Student: The target is an SCP2 domain-containing protein from Bilateria: MAQPKDFRVSVLFEILEGQLKQSGKPFVDKVKGTFCFKIKKDGKMGVWVVDMKNGSGSVKYDPKGKAEVTITIDDEDFIKLLTNELNPQQAFFQGKMKLAGNLGLAMRMKALESQLRPKL

The starting antibody Fv, numbered sequentially along each chain, is: VH: QVQLVQSGAEVAKPGTSVKLSCKASGYTNTNANVQWVKQRPGQGLEWIGTISLVEGSTGYAQKFQGKATLTADKSSKTVYMHLSSLASEDSAVYYCARTELPLDILDAYWGQGTSVTVSS VL: DIVMTQSHLSMSTSLGDPVSITCKASQDVDDLLAWYQQKPGQSPRRLIYSASTRDIGVPDRFTGSGAGTDFTFTISSVQAEDLAVYYCQQEYSNIHTFGGGTKLEIK

Structure prediction before any mutation:
Amino acid sequence: MAQPKDFRVSVLFEILEGQLKQSGKPFVDKVKGTFCFKIKKDGKMGVWVVDMKNGSGSVKYDPKGKAEVTITIDDEDFIKLLTNELNPQQAFFQGKMKLAGNLGLAMRMKALESQLRPKL
Amino acid sequence: QVQLVQSGAEVAKPGTSVKLSCKASGYTNTNANVQWVKQRPGQGLEWIGTISLVEGSTGYAQKFQGKATLTADKSSKTVYMHLSSLASEDSAVYYCARTELPLDILDAYWGQGTSVTVSS
Amino acid sequence: DIVMTQSHLSMSTSLGDPVSITCKASQDVDDLLAWYQQKPGQSPRRLIYSASTRDIGVPDRFTGSGAGTDFTFTISSVQAEDLAVYYCQQEYSNIHTFGGGTKLEIK
């Protein structure tokens, strides 16, 4: 069973969770959606559910999680997106990033991306 | 430029079934949903259901549960709607509509409609 | 299911006049609302999505506004080719409900 520590991106979801606990309400009011990130690494899949719809928001590691929008991407590629080593348009057209579900809500990923960027 | 071409008009007897098709031509985006819409003569638009072309998952309005079944064949860029147990109230024009999110723009395309006439 | 209500089944207007069509949702649908135009004998055409974003090729005279439960579609100066039935559709839930439609007629 895949664990959060198996993935480099787990740190980014921890940072996001902390940011939501401190001042998530304004961000939730802007996004108003739920996102399921399916992260692939070495034949394993980790699943994070980011709730930007209820309360001040939350982040949960949940292998059985579901959401209004599902994003599927490799661990390394997700890191590259957040460090600007991979262009979102290129990731989409190269099949490195897949989006499913409510596509109108998916358009709000820009706001989510800015919160996932490491400030390290 | 995506074009959606729907299958031709159908005349069917009550109690039978029909399978309508909706084929995309031109460049298509894999992050797409296809919805189906019913319109009876002189009446408004009625949403039937949606199929995700990424996941193959489907969703239906309660009224169409058991009546309509959506499937997709990605290799031929064709989505199908099967209507079962046809009755006079199923006589309508049926539209398919495709929504894509290639970048920051939510593209939408509509087929020309397929007329279904149920008569004894 | 989220119910979308268009209070007027039809509206009469004069060429060149402004007209506004309203749509009310039974619950908060955020800005995930689209406006469609359907001319006689034609397929629906989306004009507005995300409440206020015009599709490519849609003239400036068509605007949309609102969020939450109350939405307005406006034609600033009605032209002859604008005579159609106009529908709102919410895309917030997994069941994408249409309003009942509002037919635009010329006096």

Tutor: All structures and binding effects here are computed estimates, untested by experiment.

Student: The first design combines heavy p.Thr99Arg/p.Pro102Ile/p.Asp104Glu with light p.Leu32Asn. Heavy Thr99 grazes target Leu103, heavy Pro102 grazes target Phe92 and Phe93, heavy Asp104 pairs with target Lys110, and light Leu32 rests on target Gly104 and Leu105. Is this a stronger or weaker candidate?

Tutor: Weaker, the predictions suggest, with no reliable pose. Putting polar asparagine against a hydrophobic helix may contribute, but no replacement can be singled out.

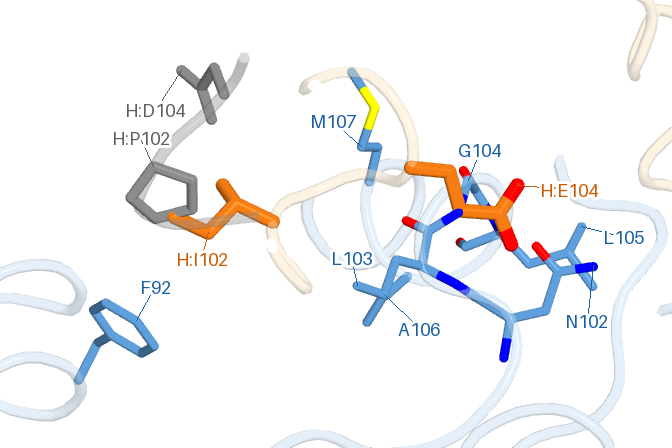
Heavy p.Pro102Ile/p.Asp104Glu overlaid on the starting pose near target Phe92 and Leu103, with old side chains gray, new ones orange and target residues blue. Throughout, dashed lines are the polar contacts of just the one model drawn; only those that persist from model to model count as bonds in the text.

Student: Heavy Leu103, in CDR-H3, lies against target Gln89. Assess whether heavy p.Leu103Pro damages binding.

Tutor: It does; predicted binding suffers and the pose is uncertain. Directly after heavy Pro102, a second proline may constrain the loop too much.

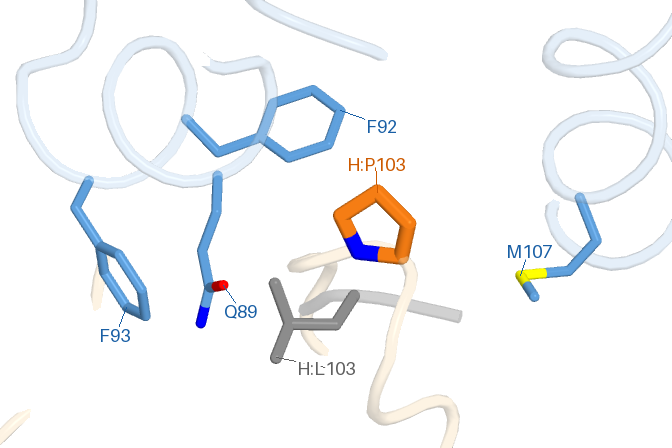
Heavy p.Leu103Pro near target Gln89, Phe92 and Phe93.

Student: Heavy Pro102 only brushes target Phe92 and Phe93. Does the antibody bind better with heavy p.Pro102Thr?

Tutor: Yes, far better in the model, so this becomes the baseline, the design to beat. Threonine merely skims target Phe92, but heavy Asn31 gains a hydrogen bond to the target's Met97 backbone. Heavy Leu103 leaves target Gln89, and light Tyr92 loses its backbone bond to target Asn102. Removing proline's ring probably lets the loop settle differently.

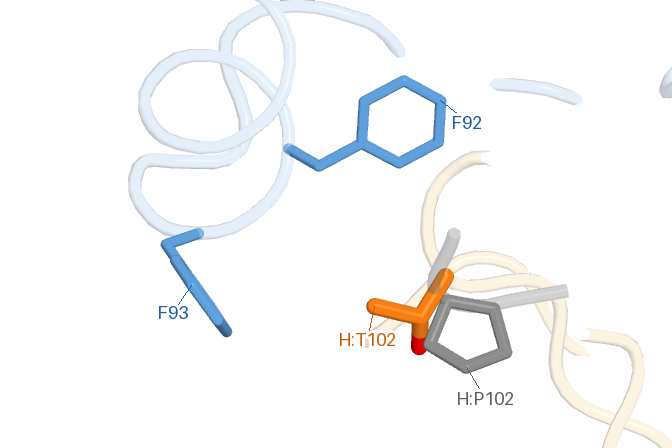
Heavy p.Pro102Thr beside target Phe92 and Phe93.

Student: Heavy Leu106 sits against target Leu103 and Met107. I'm curious whether heavy p.Leu106Ile holds the target more firmly than the baseline does.

Tutor: No, less firmly, by prediction. Isoleucine keeps both partners, and some packing appears elsewhere, but heavy Asn31 loses its bond to target Met97, heavy Asn33 leaves target Leu103, and light Tyr49 leaves target Met107. Branching nearer the backbone may shift the surrounding fit.

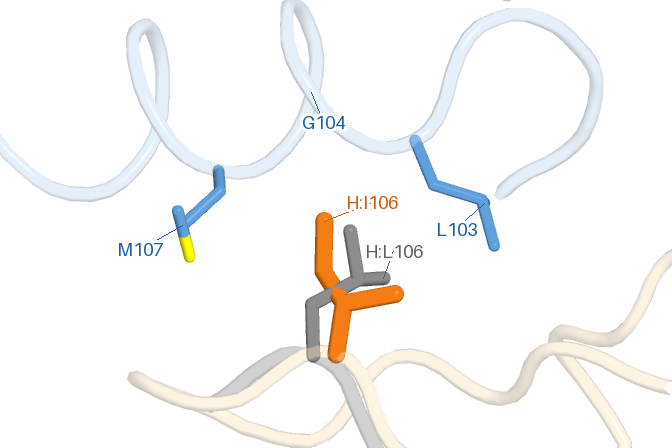
Heavy p.Leu106Ile against target Leu103 and Met107.

Student: Light Tyr92, in CDR-L3, hydrogen-bonds to target Lys53. Characterise the effect of light p.Tyr92Phe.

Tutor: Unfavourable: modelled binding suffers. Phenylalanine only grazes target Lys53, Glu68 and Asn102. The missing hydroxyl probably matters among these polar neighbours.

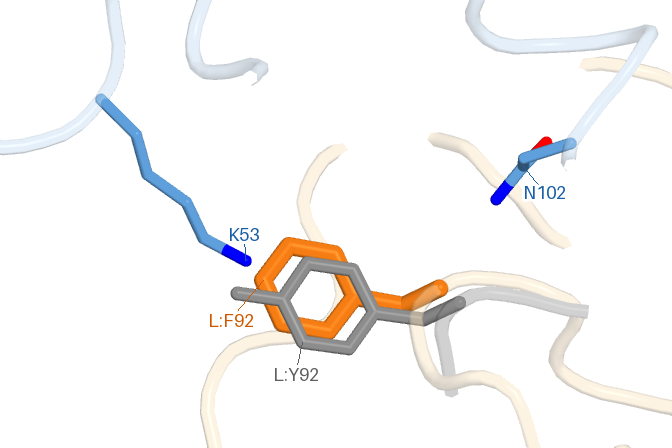
Light p.Tyr92Phe near target Lys53 and Asn102.

Student: Now heavy p.Asn33Thr/p.Leu103Val/p.Leu106Lys with light p.Glu91Gln. Heavy Asn33 bonds to the target's Gly101 backbone and touches its Leu103. Heavy Leu103 meets target Pro88 and Phe92, heavy Leu106 covers target Leu103 and Met107, and light Glu91's backbone bonds to target Asn102. True or false: this outperforms the baseline.

Tutor: False; it is expected to underperform badly, with no dependable pose. Lysine's charge on a hydrophobic patch is one plausible cause.

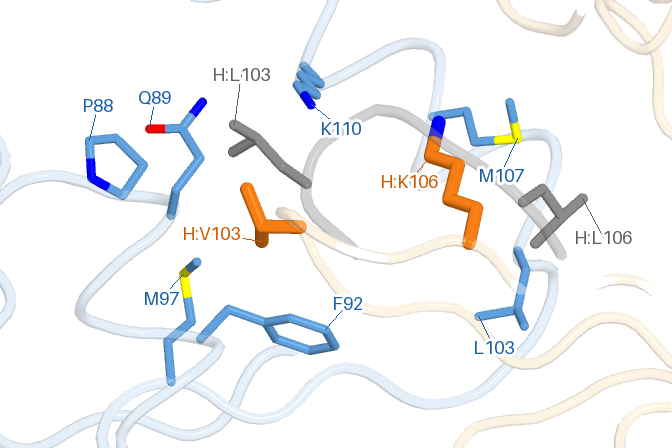
Heavy p.Leu103Val/p.Leu106Lys near target Phe92, Leu103 and Met107.

Student: Heavy Leu103 touches target Pro88 and Phe92, and now follows a threonine. Does heavy p.Leu103Pro make a stronger or weaker candidate here?

Tutor: Stronger, the model suggests, and it becomes the baseline. Proline nestles against target Pro88, Gln89 and Phe92, while heavy Leu101 also reaches target Phe92. The same replacement fares worse beside heavy Pro102, so one well-placed proline may shape this loop where two overconstrain it.

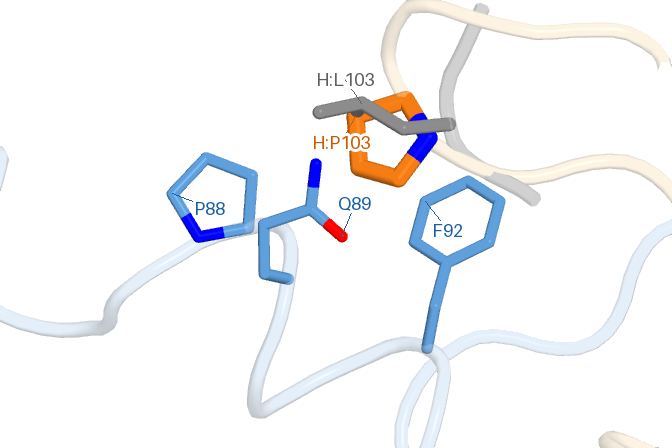
Heavy p.Leu103Pro against target Pro88, Gln89 and Phe92.

Student: Take heavy p.Asn29Lys/p.Ile105Pro with light p.Asp31Glu/p.Tyr92Phe. Heavy Asn29 rests on target Phe93, heavy Ile105 brushes target Met107, light Asp31 pairs with target Arg108, and light Tyr92's backbone bonds to target Asn102. Assess whether these damage binding.

Tutor: They do; predicted binding suffers greatly, and no clear pose emerges. The light phenylalanine is already unfavourable alone, and another proline could distort CDR-H3, but their shares are unknown.

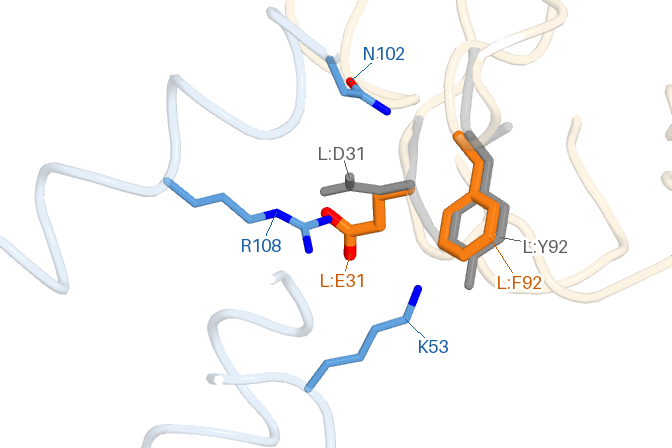
Light p.Asp31Glu/p.Tyr92Phe overlaid on the baseline pose near target Lys53, Asn102 and Arg108.

Student: With heavy Asn29 of CDR-H1 lying on target Phe93, does heavy p.Asn29Ile give better binding?

Tutor: No, far worse by prediction, without a trustworthy pose. The contacts don't explain it, since isoleucine ordinarily suits an aromatic neighbour. Perhaps asparagine supports the loop's shape.

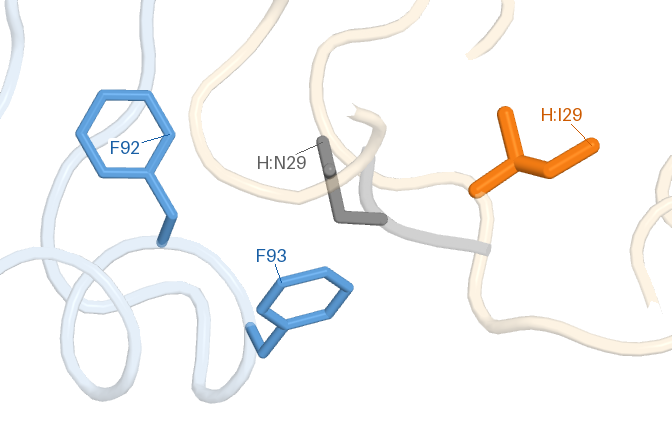
Heavy p.Asn29Ile overlaid on the baseline pose near target Phe92 and Phe93.

Student: Next is heavy p.Asn33His/p.Ser52Gly/p.Ser57Thr with light p.Asp31Glu. Heavy Asn33 bonds to the target's Gly101 backbone and touches its Leu103, heavy Ser52 skims target Ala100, heavy Ser57 has no lasting contact, and light Asp31 pairs with target Arg108. I'd like to know whether the target is held more firmly.

Tutor: Yes, more firmly in the model, and all four replacements join the baseline. Histidine keeps the packing on target Leu103 without the hydrogen bond. The glycine and threonine make no persistent target contact, and the glutamate only brushes target Arg108. Meanwhile heavy Asn29 and Asn31 gain packing on target Phe92, and light Leu32 on target Leu105. That may outweigh the lost polar links, though no single replacement earns the credit.

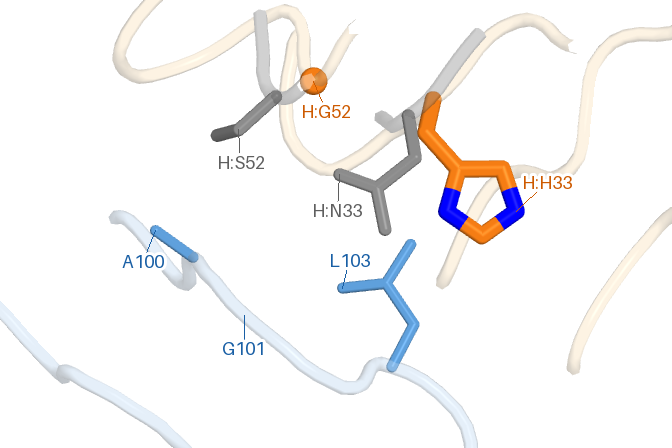
Heavy p.Asn33His/p.Ser52Gly near target Ala100, Gly101 and Leu103.

Student: Heavy Asn31 touches target Phe92, Lys98 and Leu99, and hydrogen-bonds to the target's backbone at Met97 and Leu99. Characterise heavy p.Asn31Arg.

Tutor: Strongly unfavourable: predicted binding falls and the pose is unresolved. A short amide can both donate and accept hydrogen bonds along the edge of a strand. Arginine is probably too long, and brings positive charge near target Lys98.

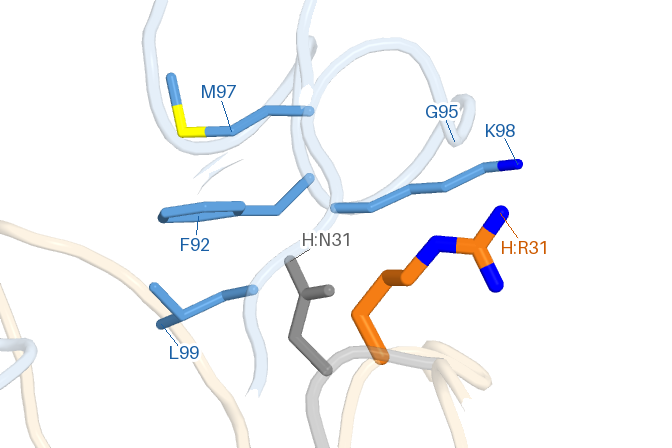
Heavy p.Asn31Arg near target Phe92, Met97, Lys98 and Leu99.

Student: Heavy Ile105 makes only glancing contact with target Met107. True or false: heavy p.Ile105Phe outperforms the baseline.

Tutor: False; the two roughly tie in the predictions, so isoleucine stays. The ring also just grazes target Met107, suggesting that this position is peripheral.

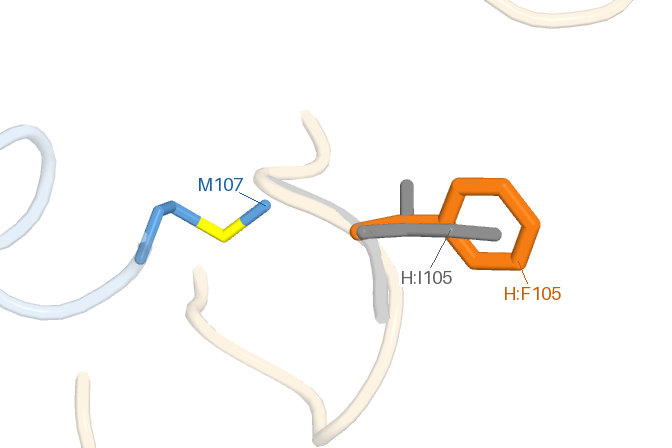
Heavy p.Ile105Phe beside target Met107.

Student: Consider heavy p.Asn31Ile/p.Ala32Trp/p.Val54Leu/p.Pro103Asn. Heavy Asn31 has its backbone partners, target Met97 and Leu99. Heavy Ala32 grazes target Leu103, and heavy Val54 touches target Lys98 and Ala100. Heavy Pro103 meets target Pro88, Gln89 and Phe92, with its backbone bonded to target Lys110. Stronger or weaker?

Tutor: Much weaker, the model suggests, with no settled pose. Losing both the amide and the proline could be costly, as could tryptophan's bulk.

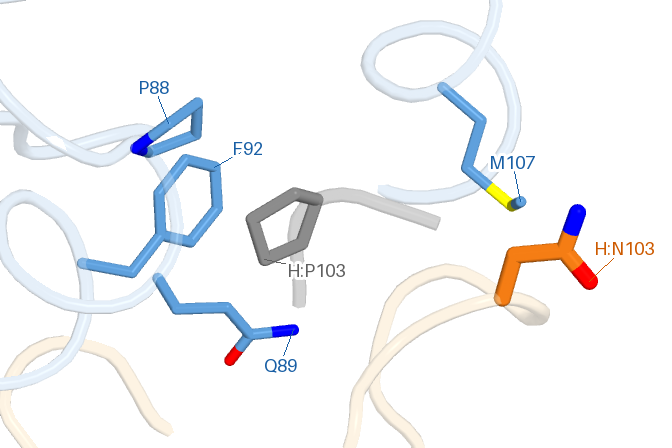
Heavy p.Pro103Asn overlaid on the baseline pose near target Pro88, Gln89 and Phe92.

Student: Besides its hydrogen bonds, heavy Asn31 leans on target Phe92, Lys98 and Leu99. Assess whether heavy p.Asn31Phe damages binding.

Tutor: It does, severely, by prediction, and the pose is unreliable. A ring might suit the hydrophobic neighbours, but it cannot replace those bonds. Together with the arginine result, this suggests a need for something small and polar.

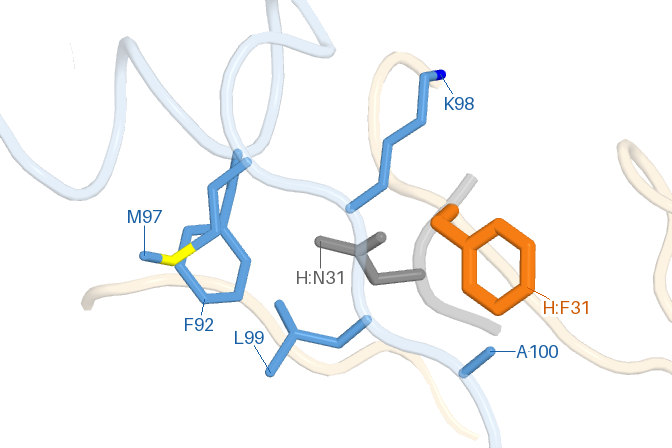
Heavy p.Asn31Phe overlaid on the baseline pose near target Phe92, Met97 and Leu99.

Student: Try heavy p.Val54Thr/p.Glu55Lys/p.Pro103Leu with light p.Glu31Ile. Heavy Val54 and Glu55 flank target Ala100, with the valine also on target Lys98. Heavy Pro103 sits on target Pro88, Gln89 and Phe92, and light Glu31 skims target Arg108. Is binding better?

Tutor: No, it is computed to be far worse, with no convincing pose. This undoes the favourable proline and removes two negative charges near a lysine- and arginine-rich surface; either could contribute.

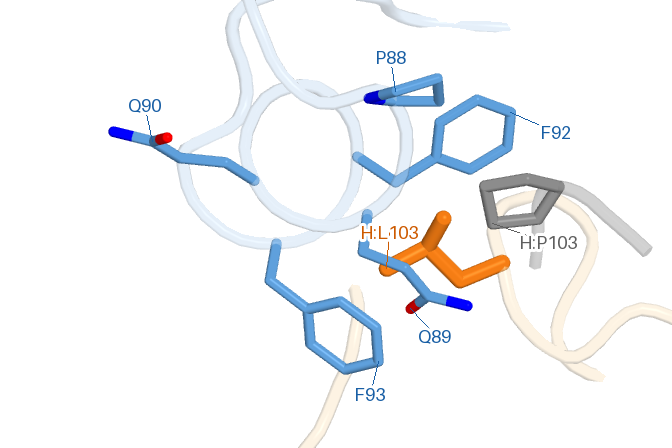
Heavy p.Pro103Leu overlaid on the baseline pose near target Pro88, Gln89 and Phe92.

Student: Heavy Tyr27 lies on target Phe93, heavy Glu55 on target Ala100, and heavy Leu106 on target Leu103 and Met107, while heavy Ala32 grazes target Leu103. I wonder whether heavy p.Tyr27Phe/p.Ala32Trp/p.Glu55Trp/p.Leu106Ile grips more firmly.

Tutor: No, much less firmly in the model, which cannot place it confidently. Two tryptophans may crowd the interface, and the isoleucine is unfavourable alone in an earlier baseline.

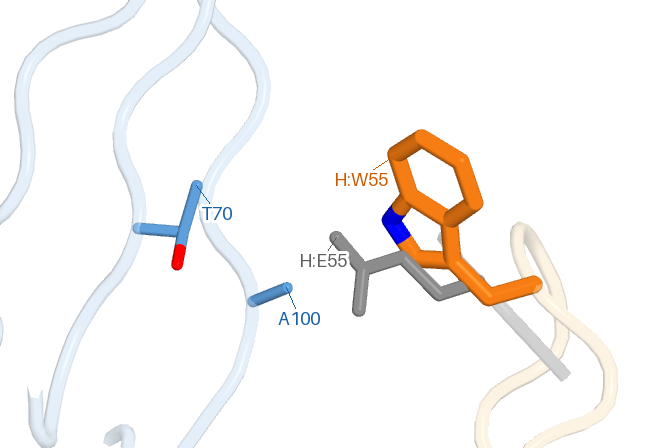
Heavy p.Glu55Trp overlaid on the baseline pose near target Thr70 and Ala100.

Student: Characterise heavy p.Asn29Thr/p.Ala32Phe with light p.Asp30Ser/p.Tyr49Val. Heavy Asn29 touches target Phe92 and Phe93, and heavy Ala32 brushes target Leu103. Light Asp30 forms salt bridges with target Lys32 and Arg108, and light Tyr49, in the framework, covers target Met107.

Tutor: Very unfavourable: expected binding drops and the pose is doubtful. Serine cannot form those salt bridges, and valine may not reach the methionine, but the four effects cannot be separated.

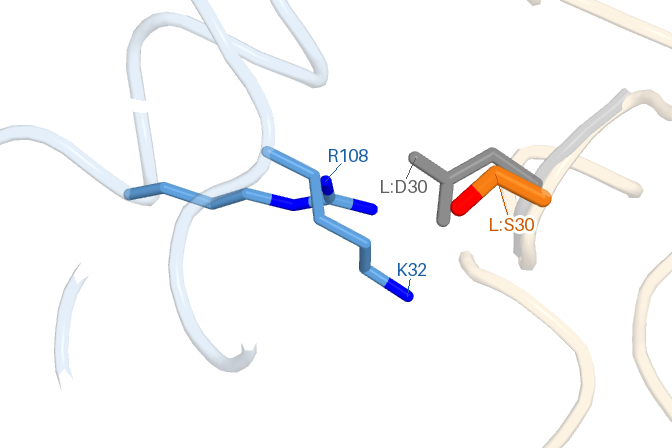
Light p.Asp30Ser overlaid on the baseline pose near target Lys32 and Arg108.

Student: Which design is best overall?

Tutor: The one carrying heavy p.Asn33His/p.Ser52Gly/p.Ser57Thr/p.Pro102Thr/p.Leu103Pro and light p.Asp31Glu. It is predicted to bind far better than the start, with a confidently modelled interface.

Its sequence is: VH: QVQLVQSGAEVAKPGTSVKLSCKASGYTNTNAHVQWVKQRPGQGLEWIGTIGLVEGTTGYAQKFQGKATLTADKSSKTVYMHLSSLASEDSAVYYCARTELTPDILDAYWGQGTSVTVSS VL: DIVMTQSHLSMSTSLGDPVSITCKASQDVDELLAWYQQKPGQSPRRLIYSASTRDIGVPDRFTGSGAGTDFTFTISSVQAEDLAVYYCQQEYSNIHTFGGGTKLEIK

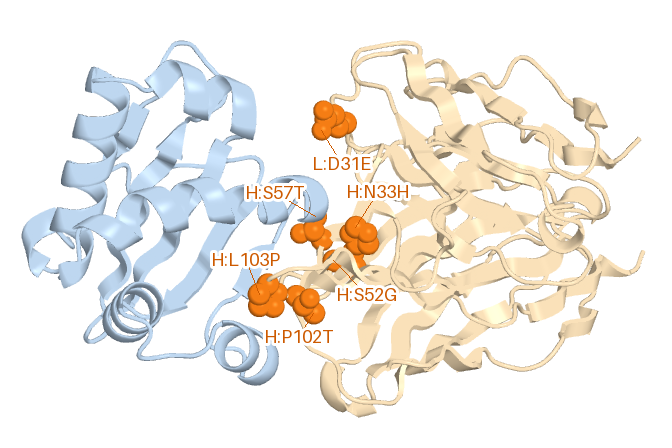
The final complex, with the target pale blue, the antibody pale orange and side chains that differ from the start as orange spheres.

Student: What does this target want from a binder?

Tutor: The predictions favor close packing on two helical patches. The target's Pro88, Phe92 and Phe93 are met by heavy Tyr27, Asn29, Leu101, Thr102 and Pro103, with threonine followed by proline the preferred pair. The target's Leu103 to Met107 takes hydrophobic or ring-bearing side chains: heavy His33, Leu101 and Leu106, and light Leu32 and Tyr49.

Between the patches, the target's backbone at Met97 and Leu99 favors the small amide of heavy Asn31. At the rim, light Asp30 and heavy Asp104 supply negative charge to target Lys32, Arg108 and Lys110, though neither is tested alone.

The predictions argue against bulk at heavy 31, isoleucine at heavy 29 or 106, adjacent prolines at heavy 102 and 103, and removing the hydroxyl of light Tyr92. Large rings at heavy 32 are suspect too, but they appear only alongside other replacements.